The surface this nanobody covers belongs to a CDI immunity protein domain-containing protein from Helicobacter. It is mostly helical, mixing acidic and hydrophobic side chains, with strands and loops alongside. Every structure and binding outcome described here is a computer prediction rather than a measurement.

The target sequence is: MWYDKEYNEDNKGNMRWEFEIWNFGYSDAFDYCKDIWLAFGYNIIVGEHIDYVETLVWFFSIDDLPCMWCFNDYPPYQYVTLCTRETEENLKRLEEYVKVIVDELNKCVKNNEIEPLM

The starting nanobody is: EVQLVESGGGVVQPGGSLRLSCAASGFTFSRRLLYWYRQAAGIERELIASIFNDDVINYVKSVKGRFTISRDNSENTMYLQMNSLRAEDTGLYYCAKLGSSFDGFVLEGDPDGYYWGQGTLVTVSS

Here is the predicted structure of the unmutated complex.
Amino acid sequence: MWYDKEYNEDNKGNMRWEFEIWNFGYSDAFDYCKDIWLAFGYNIIVGEHIDYVETLVWFFSIDDLPCMWCFNDYPPYQYVTLCTRETEENLKRLEEYVKVIVDELNKCVKNNEIEPLM
Amino acid sequence: EVQLVESGGGVVQPGGSLRLSCAASGFTFSRRLLYWYRQAAGIERELIASIFNDDVINYVKSVKGRFTISRDNSENTMYLQMNSLRAEDTGLYYCAKLGSSFDGFVLEGDPDGYYWGQGTLVTVSS
């Protein structure tokens, strides 16, 4: 798995930074990544979720940083973005959280605990 | 349906050992974080240990070095090896799993957000 940092337009035409996680196209990927963050001692609170036709969305916080996790169905990939001001500090924090789960996911692939999925 | 069933509790003298088991079903066992909690009389359940895989394991200070958590994915079973038991280890021991983000609100530490087993009783007395 890998991640890309992208500056993308949301559904309302506003620009935001997104961390796209590729080669992990599972619809339950957020639960797996939540478990990784919890296991590493991060504080996670999962709030509301929304089922759109082609996208699953979860609002959550990680160490009090408000975020949104999205599963895109076609093509299948994940992305995570801030639900608060895009300060340099907040973007750096979110990127470090994403690095932790991507690094652990790749270890799990090496150990045959999960398989990659496009 | 998620099911967790604890076993292996009993009565033991101080300094003794017990091995608890948690048989799991209704989810992909190898991909999920699992917990051991305990509850002494008149006290809220307390976290003792968690396991994601063999390399990612956590203990609270009061049990670190005395208790060992492990899992056997081929048997869908988690274990707790308890050594050097003390009177304050007496209580009801539960295995637990957090609920899915598809089921709504998930908060670590909120007992309503977990699936629980029935518990297995450990009594440490002389």

Each round edits the parent sequence, meaning the best nanobody so far, and is compared with it.

Could G99→D, at a CDR3 glycine that only grazes target K34, weaken the interaction? Yes, it likely weakens it greatly. No reliable pose emerges, so contacts cannot explain the loss.

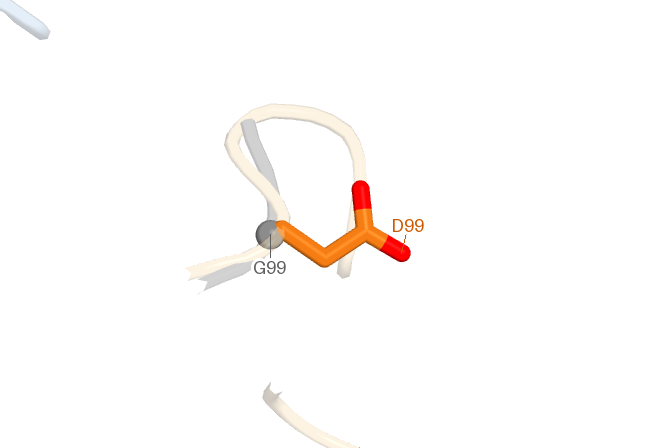
G99→D is shown with the old residue gray and the new one orange; target residues, blue in other close-ups, are too distant to be drawn. These views use one predicted model apiece and draw its polar contacts as dashes; the discussion ignores those that don't recur across predictions.

Do R31→Y, R32→S and E108→I hurt binding, given that R31 rests on target Y32 and I114, R32 skims target D28, Y32 and D35, and E108 lies against target L38? Yes, predicted binding suffers badly. The complex becomes uncertain, and with three charges removed together, no single edit can be blamed.

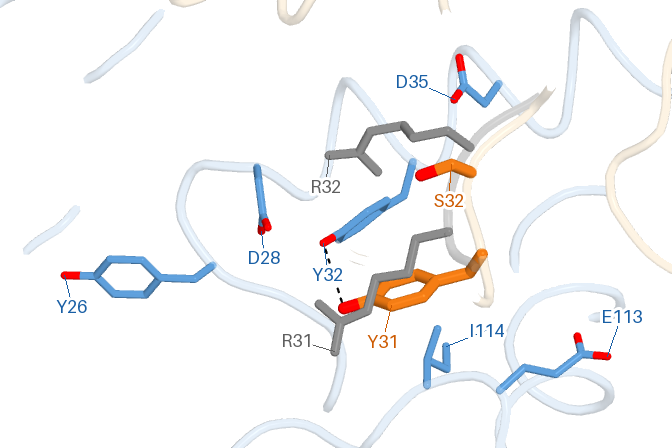
R31→Y and R32→S are shown with target Y26, D28, Y32, D35, E113 and I114.

Which way does affinity move with R32→P, where the CDR1 arginine lightly brushes target D28, Y32 and D35? Downward, in the prediction. There is no dependable pose to inspect, but losing a positive charge beside acidic residues may matter, and proline may also constrain the loop.

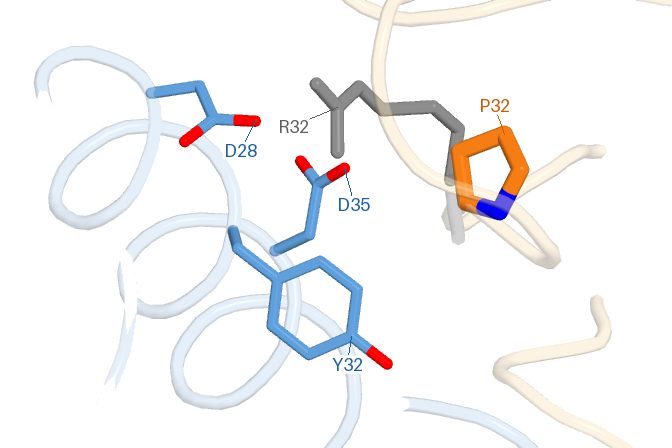
R32→P is shown with target D28, Y32 and D35.

Could S101→A weaken the interaction, when this CDR3 serine sits against target F30 and W58 and hydrogen-bonds to target D31 and W58? Unlikely; it is predicted to strengthen it, and the edit joins the parent sequence. Alanine fits against all three residues, with backbone hydrogen bonds to D31 and W58. Target D31 also trades a hydrogen bond with binder S100 for a salt bridge with binder R32. A small nonpolar group probably suits this aromatic patch better than a hydroxyl.

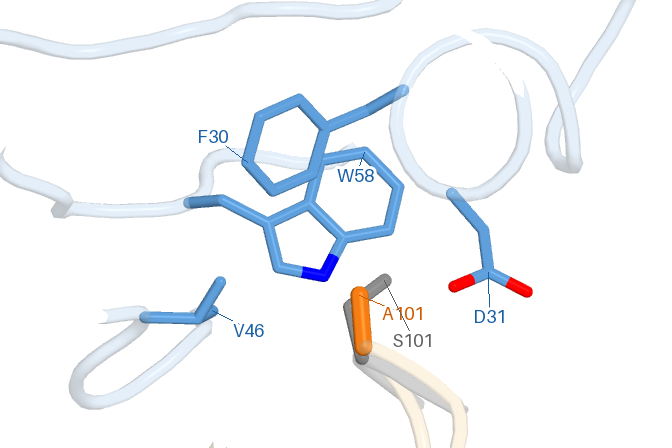
S101→A is shown with target F30, D31, V46 and W58.

Does F102→L hurt binding, where the CDR3 ring lies against target S27, L56 and W58? Yes, it hurts modelled binding. Leucine reaches only W58, while binder A101 loses its packing with target W58 and binder F105 with target I45. The cost may come from unsettling these neighbours.

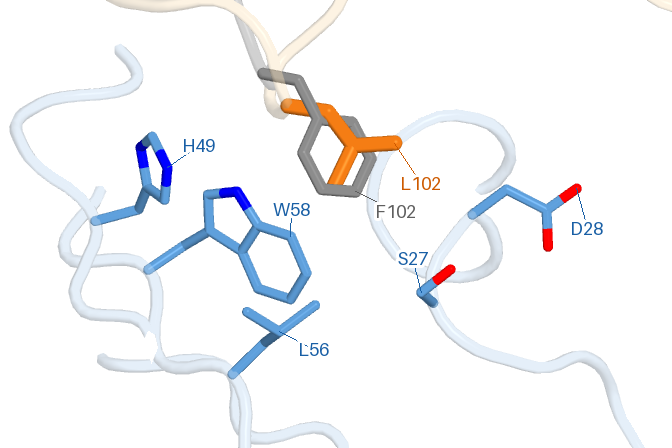
F102→L is shown with target S27, D28, H49, L56 and W58.

Which way does affinity move with N53→E, at a CDR2 asparagine that hydrogen-bonds to target E104 and leans on target E113? Sharply downward, by prediction. Glutamate hydrogen-bonds to target Y32 and meets target C108 and E113, but brings its negative charge close to that of E113. Repulsion and the lost bond to E104 probably outweigh the new contacts.

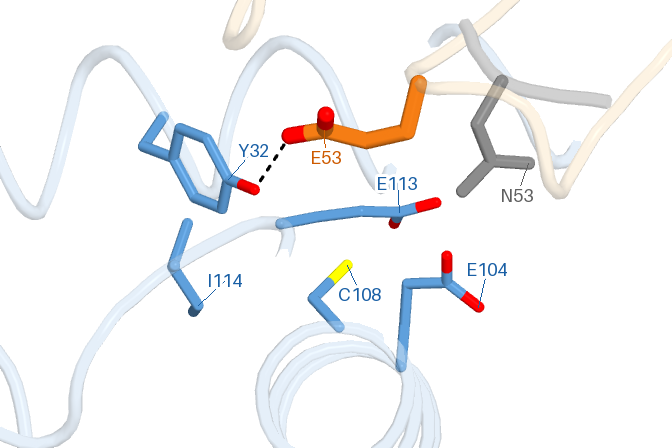
N53→E is shown with target Y32, E104, C108, E113 and I114.

Could G99→L, S100→D and L107→N weaken the interaction, when in CDR3 G99 grazes target K34, S100 grazes target D31 and L107 rests on target I45? Unlikely; they are expected to strengthen it, and all three are carried forward. L99 skims target D31 and K34, N107 skims target I44 and I45, and D100 presses on target D31 despite their like charges. Binder F105 gains target G47, while binder R31 leaves target I114 and binder R32 loses its salt bridge. These contacts do not explain the gain, and no edit can be credited alone.

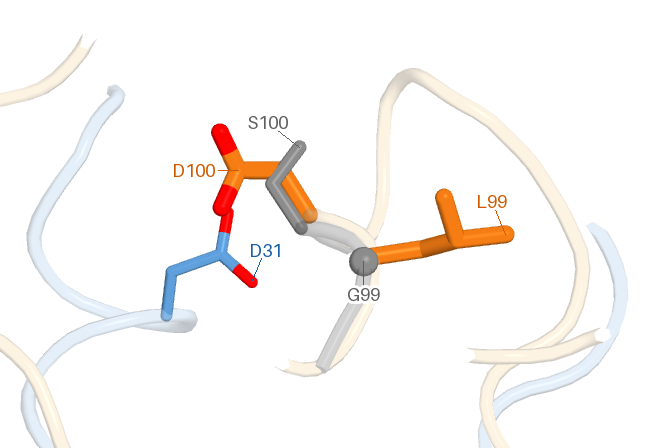
S100→D and G99→L are shown with target D31.

Do N58→G, D100→N and F105→S hurt binding, where N58 hydrogen-bonds to the backbone of target A39, D100 adjoins target D31 and F105 covers target G47? Yes, the computed loss is large, and no trustworthy pose remains. Removing the CDR2 hydrogen bond or the CDR3 ring could be responsible, but the three effects cannot be separated.

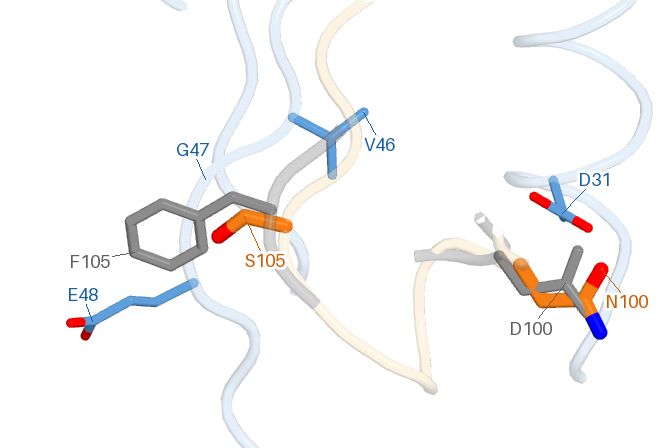
D100→N and F105→S are shown with target D31, V46, G47 and E48.

Which way does affinity move with R32→Y, now that the arginine forms a salt bridge with target D35 while lying near the positive target K34? Predicted affinity falls steeply. The nanobody's placement is uncertain, though a neutral ring presumably cannot replace arginine's pairing with an acid.

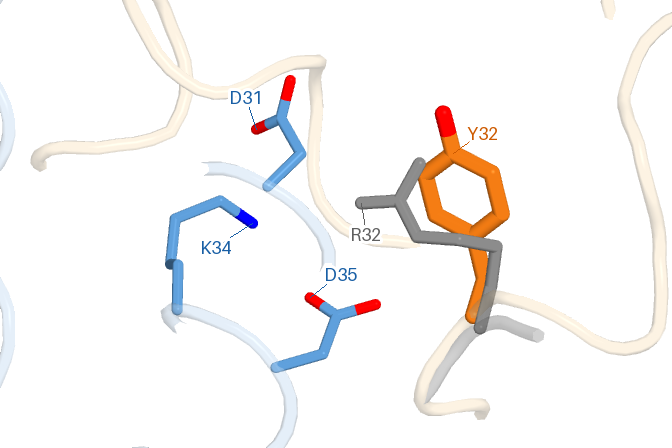
R32→Y, laid onto the parent's pose, is shown with target D31, K34 and D35.

Could F102→S weaken the interaction by removing the ring that rests on target L56 and W58? Unlikely; it is predicted to strengthen it, and serine enters the parent sequence. It only brushes target H49 and W58. Elsewhere, binder R32 moves away from target K34 and D35 to pair with target D28, and target E104 gains a hydrogen bond from binder N53 while escaping the like charge of binder D55. Since leucine fares poorly here in an earlier parent, a much smaller, polar residue may be what lets the other loops settle.

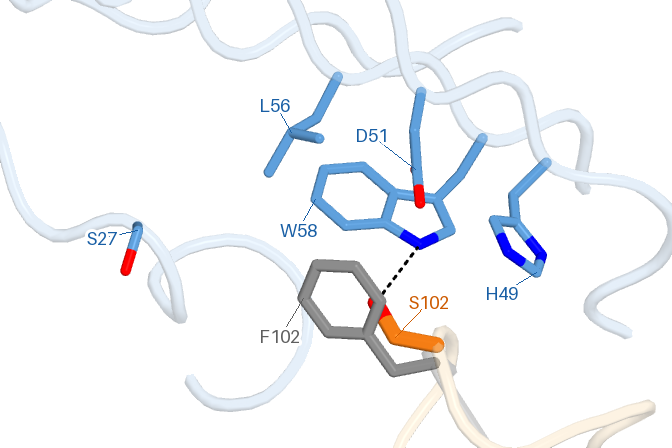
F102→S is shown with target S27, H49, D51, L56 and W58.

Does E108→L hurt binding, where the CDR3 glutamate lies against target L38? Yes, it severely hurts predicted binding. Leucine still meets L38, but binder N53 loses its hydrogen bond to target E113. The local contacts do not account for so large a drop, and matching leucine with leucine is no guarantee of a gain.

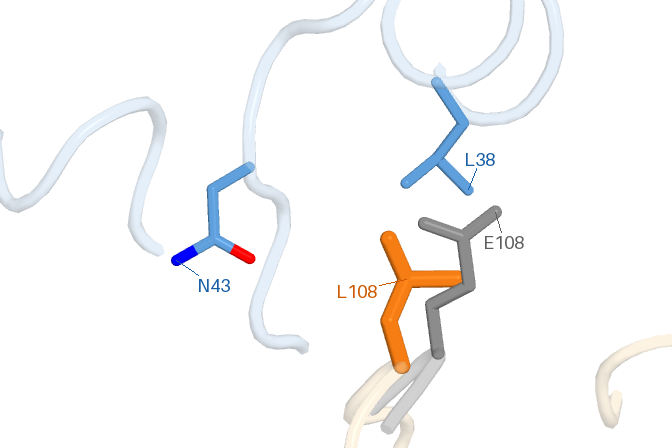
E108→L is shown with target L38 and N43.

Which way does affinity move with N53→G, A101→S and F105→T, when N53 hydrogen-bonds to target E104 and E113, A101 nestles against target F30 and W58, and F105 covers target G47? Far downward, as modelled. G53 loses both bonds, T105 merely skims target V46, and S101 hydrogen-bonds to target D31 and W58 but no longer packs against the latter. All three may contribute, although only serine versus alanine has been compared alone.

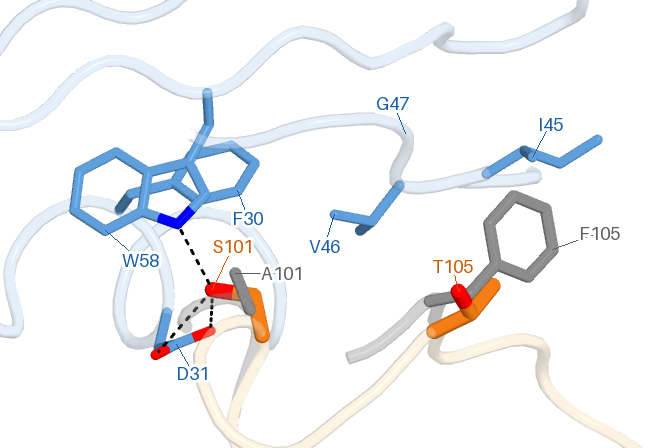
A101→S and F105→T are shown with target F30, D31, I45, V46, G47 and W58.

Could F52→V weaken the interaction, where the CDR2 ring spans target Y32, D35, I36 and A39? Yes, it is expected to weaken it greatly. Valine reaches only A39, the pose shifts, and CDR1 loses contacts, including the salt bridge from binder R32 to target D28. The broad ring appears to seat the nanobody on this helix.

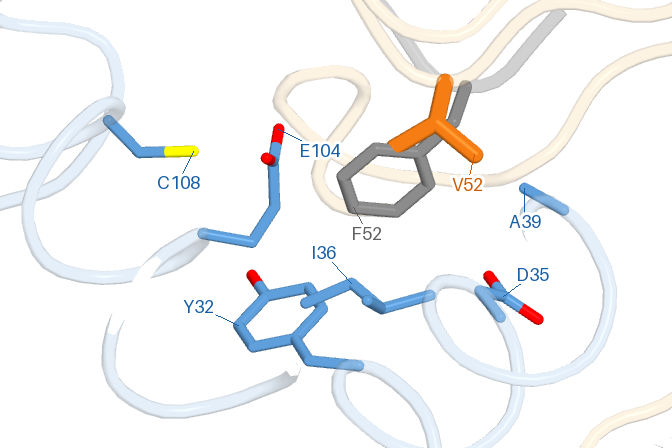
F52→V is shown with target Y32, D35, I36, A39, E104 and C108.

Does R32→Y hurt binding in the present parent sequence, where the arginine packs and forms a salt bridge with target D28? Yes, computed binding is much poorer. Tyrosine hardly reaches target D35, and binder D100 loses its packing with target D31. The acidic patch seems to prefer a flexible positive side chain, whichever aspartate is the partner.

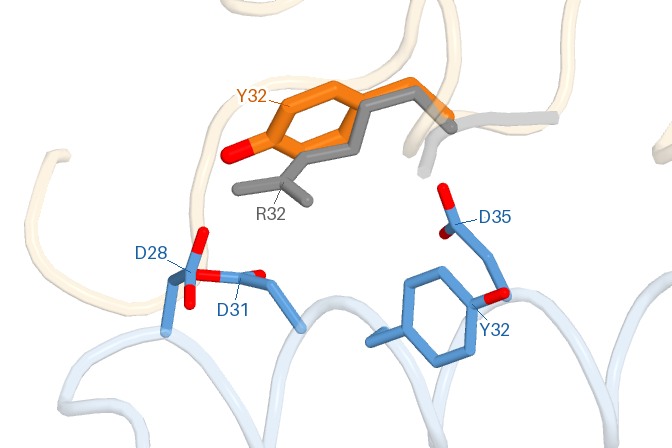
R32→Y is shown with target D28, D31, Y32 and D35.

Which way does affinity move with Y35→R, at a CDR1 tyrosine in faint contact with target L38? Downward, the prediction says. Arginine is just as peripheral, while binder L98 gains packing with target L38 and binder L99 a backbone hydrogen bond to target K34. The contacts leave this decline unexplained.

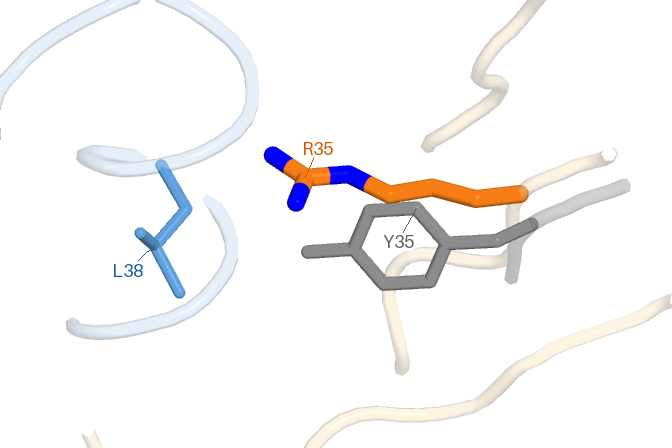
Y35→R is shown with target L38.

Could R31→M, N58→W and D100→R weaken the interaction? Here R31 rests on target Y26, Y32 and I114 and pairs with target D28, N58 bonds to the backbone of target A39, and D100 adjoins target D31. Yes, the predicted interaction is weaker. M31 meets target Y32, C108, E113 and I114 without a salt bridge, W58 finds no lasting partner, and R100 only grazes target D31. Binder F52 also slips off target Y32 and D35. Together, these losses probably outweigh a new salt bridge between binder D55 and target K107.

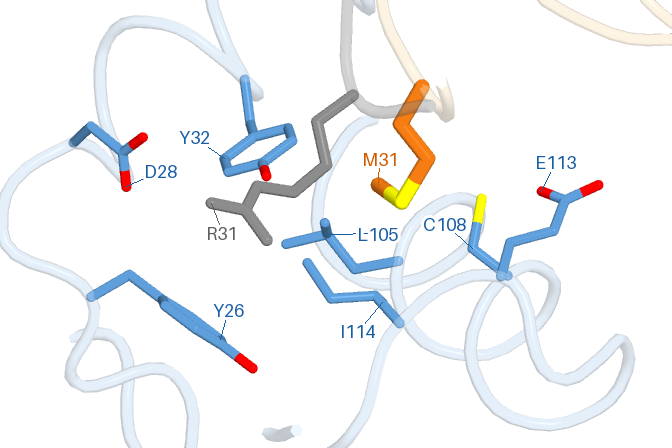
R31→M is shown with target Y26, D28, Y32, L105, C108, E113 and I114.

Does R31→Y alone hurt binding, given the arginine's contacts with target Y26, D28, Y32 and I114? Yes, it lowers predicted binding. Tyrosine keeps target Y32 and I114 and hydrogen-bonds to the backbone of target E113, but gives up Y26 and the D28 salt bridge. Arginine probably suits this spot because it supplies both packing and charge.

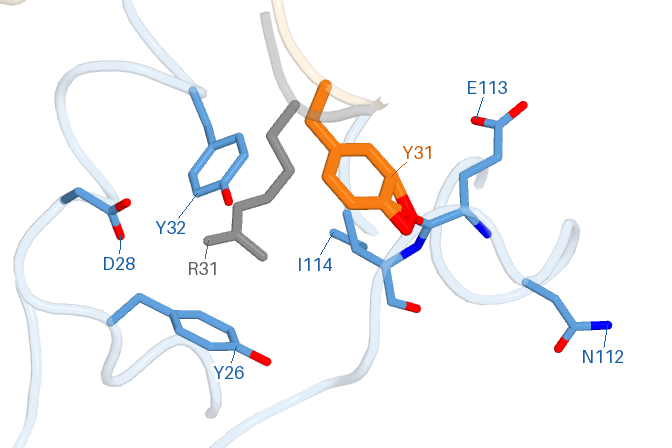
R31→Y is shown with target Y26, D28, Y32, N112, E113 and I114.

Which design ranks highest overall? It carries G99→L, S100→D, S101→A, F102→S and L107→N, and is predicted to bind far better than the start, with a confidently modelled interface.

Its sequence is: EVQLVESGGGVVQPGGSLRLSCAASGFTFSRRLLYWYRQAAGIERELIASIFNDDVINYVKSVKGRFTISRDNSENTMYLQMNSLRAEDTGLYYCAKLLDASDGFVNEGDPDGYYWGQGTLVTVSS

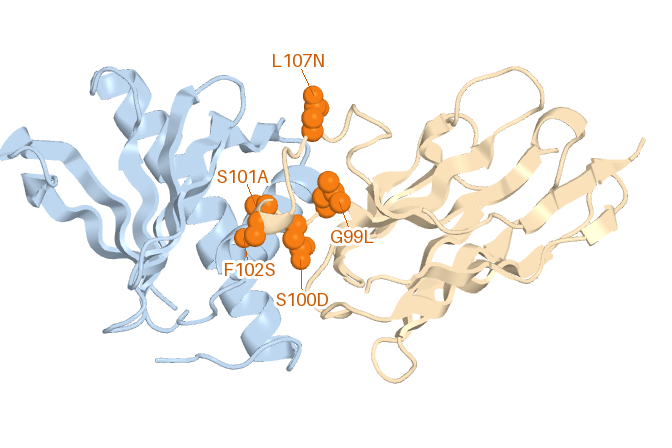
The whole final complex shows the target in pale blue and the binder in pale orange, with side chains that differ from the start as orange spheres.

What does this target want from a binder? On the helix running through target D35 and A39, the predictions favor hydrophobic cover from binder L33, V56 and especially the broad ring of F52, with binder N58 bonding to the target backbone. They favor arginines at binder positions 31 and 32 near target D28, and a neutral hydrogen-bond donor, binder N53, beside target E104 and E113.

In CDR3, they favor a small nonpolar A101 against target F30 and W58, serine at 102, and glutamate at 108 beside target L38. Binder V106 pairs backbone to backbone with target V46, and binder F105 covers target G47, though neither is tested alone. The predictions argue against acids at binder positions 53 and 99, replacing either CDR1 arginine, shrinking F52, arginine at 35, and leucine at 102 or 108.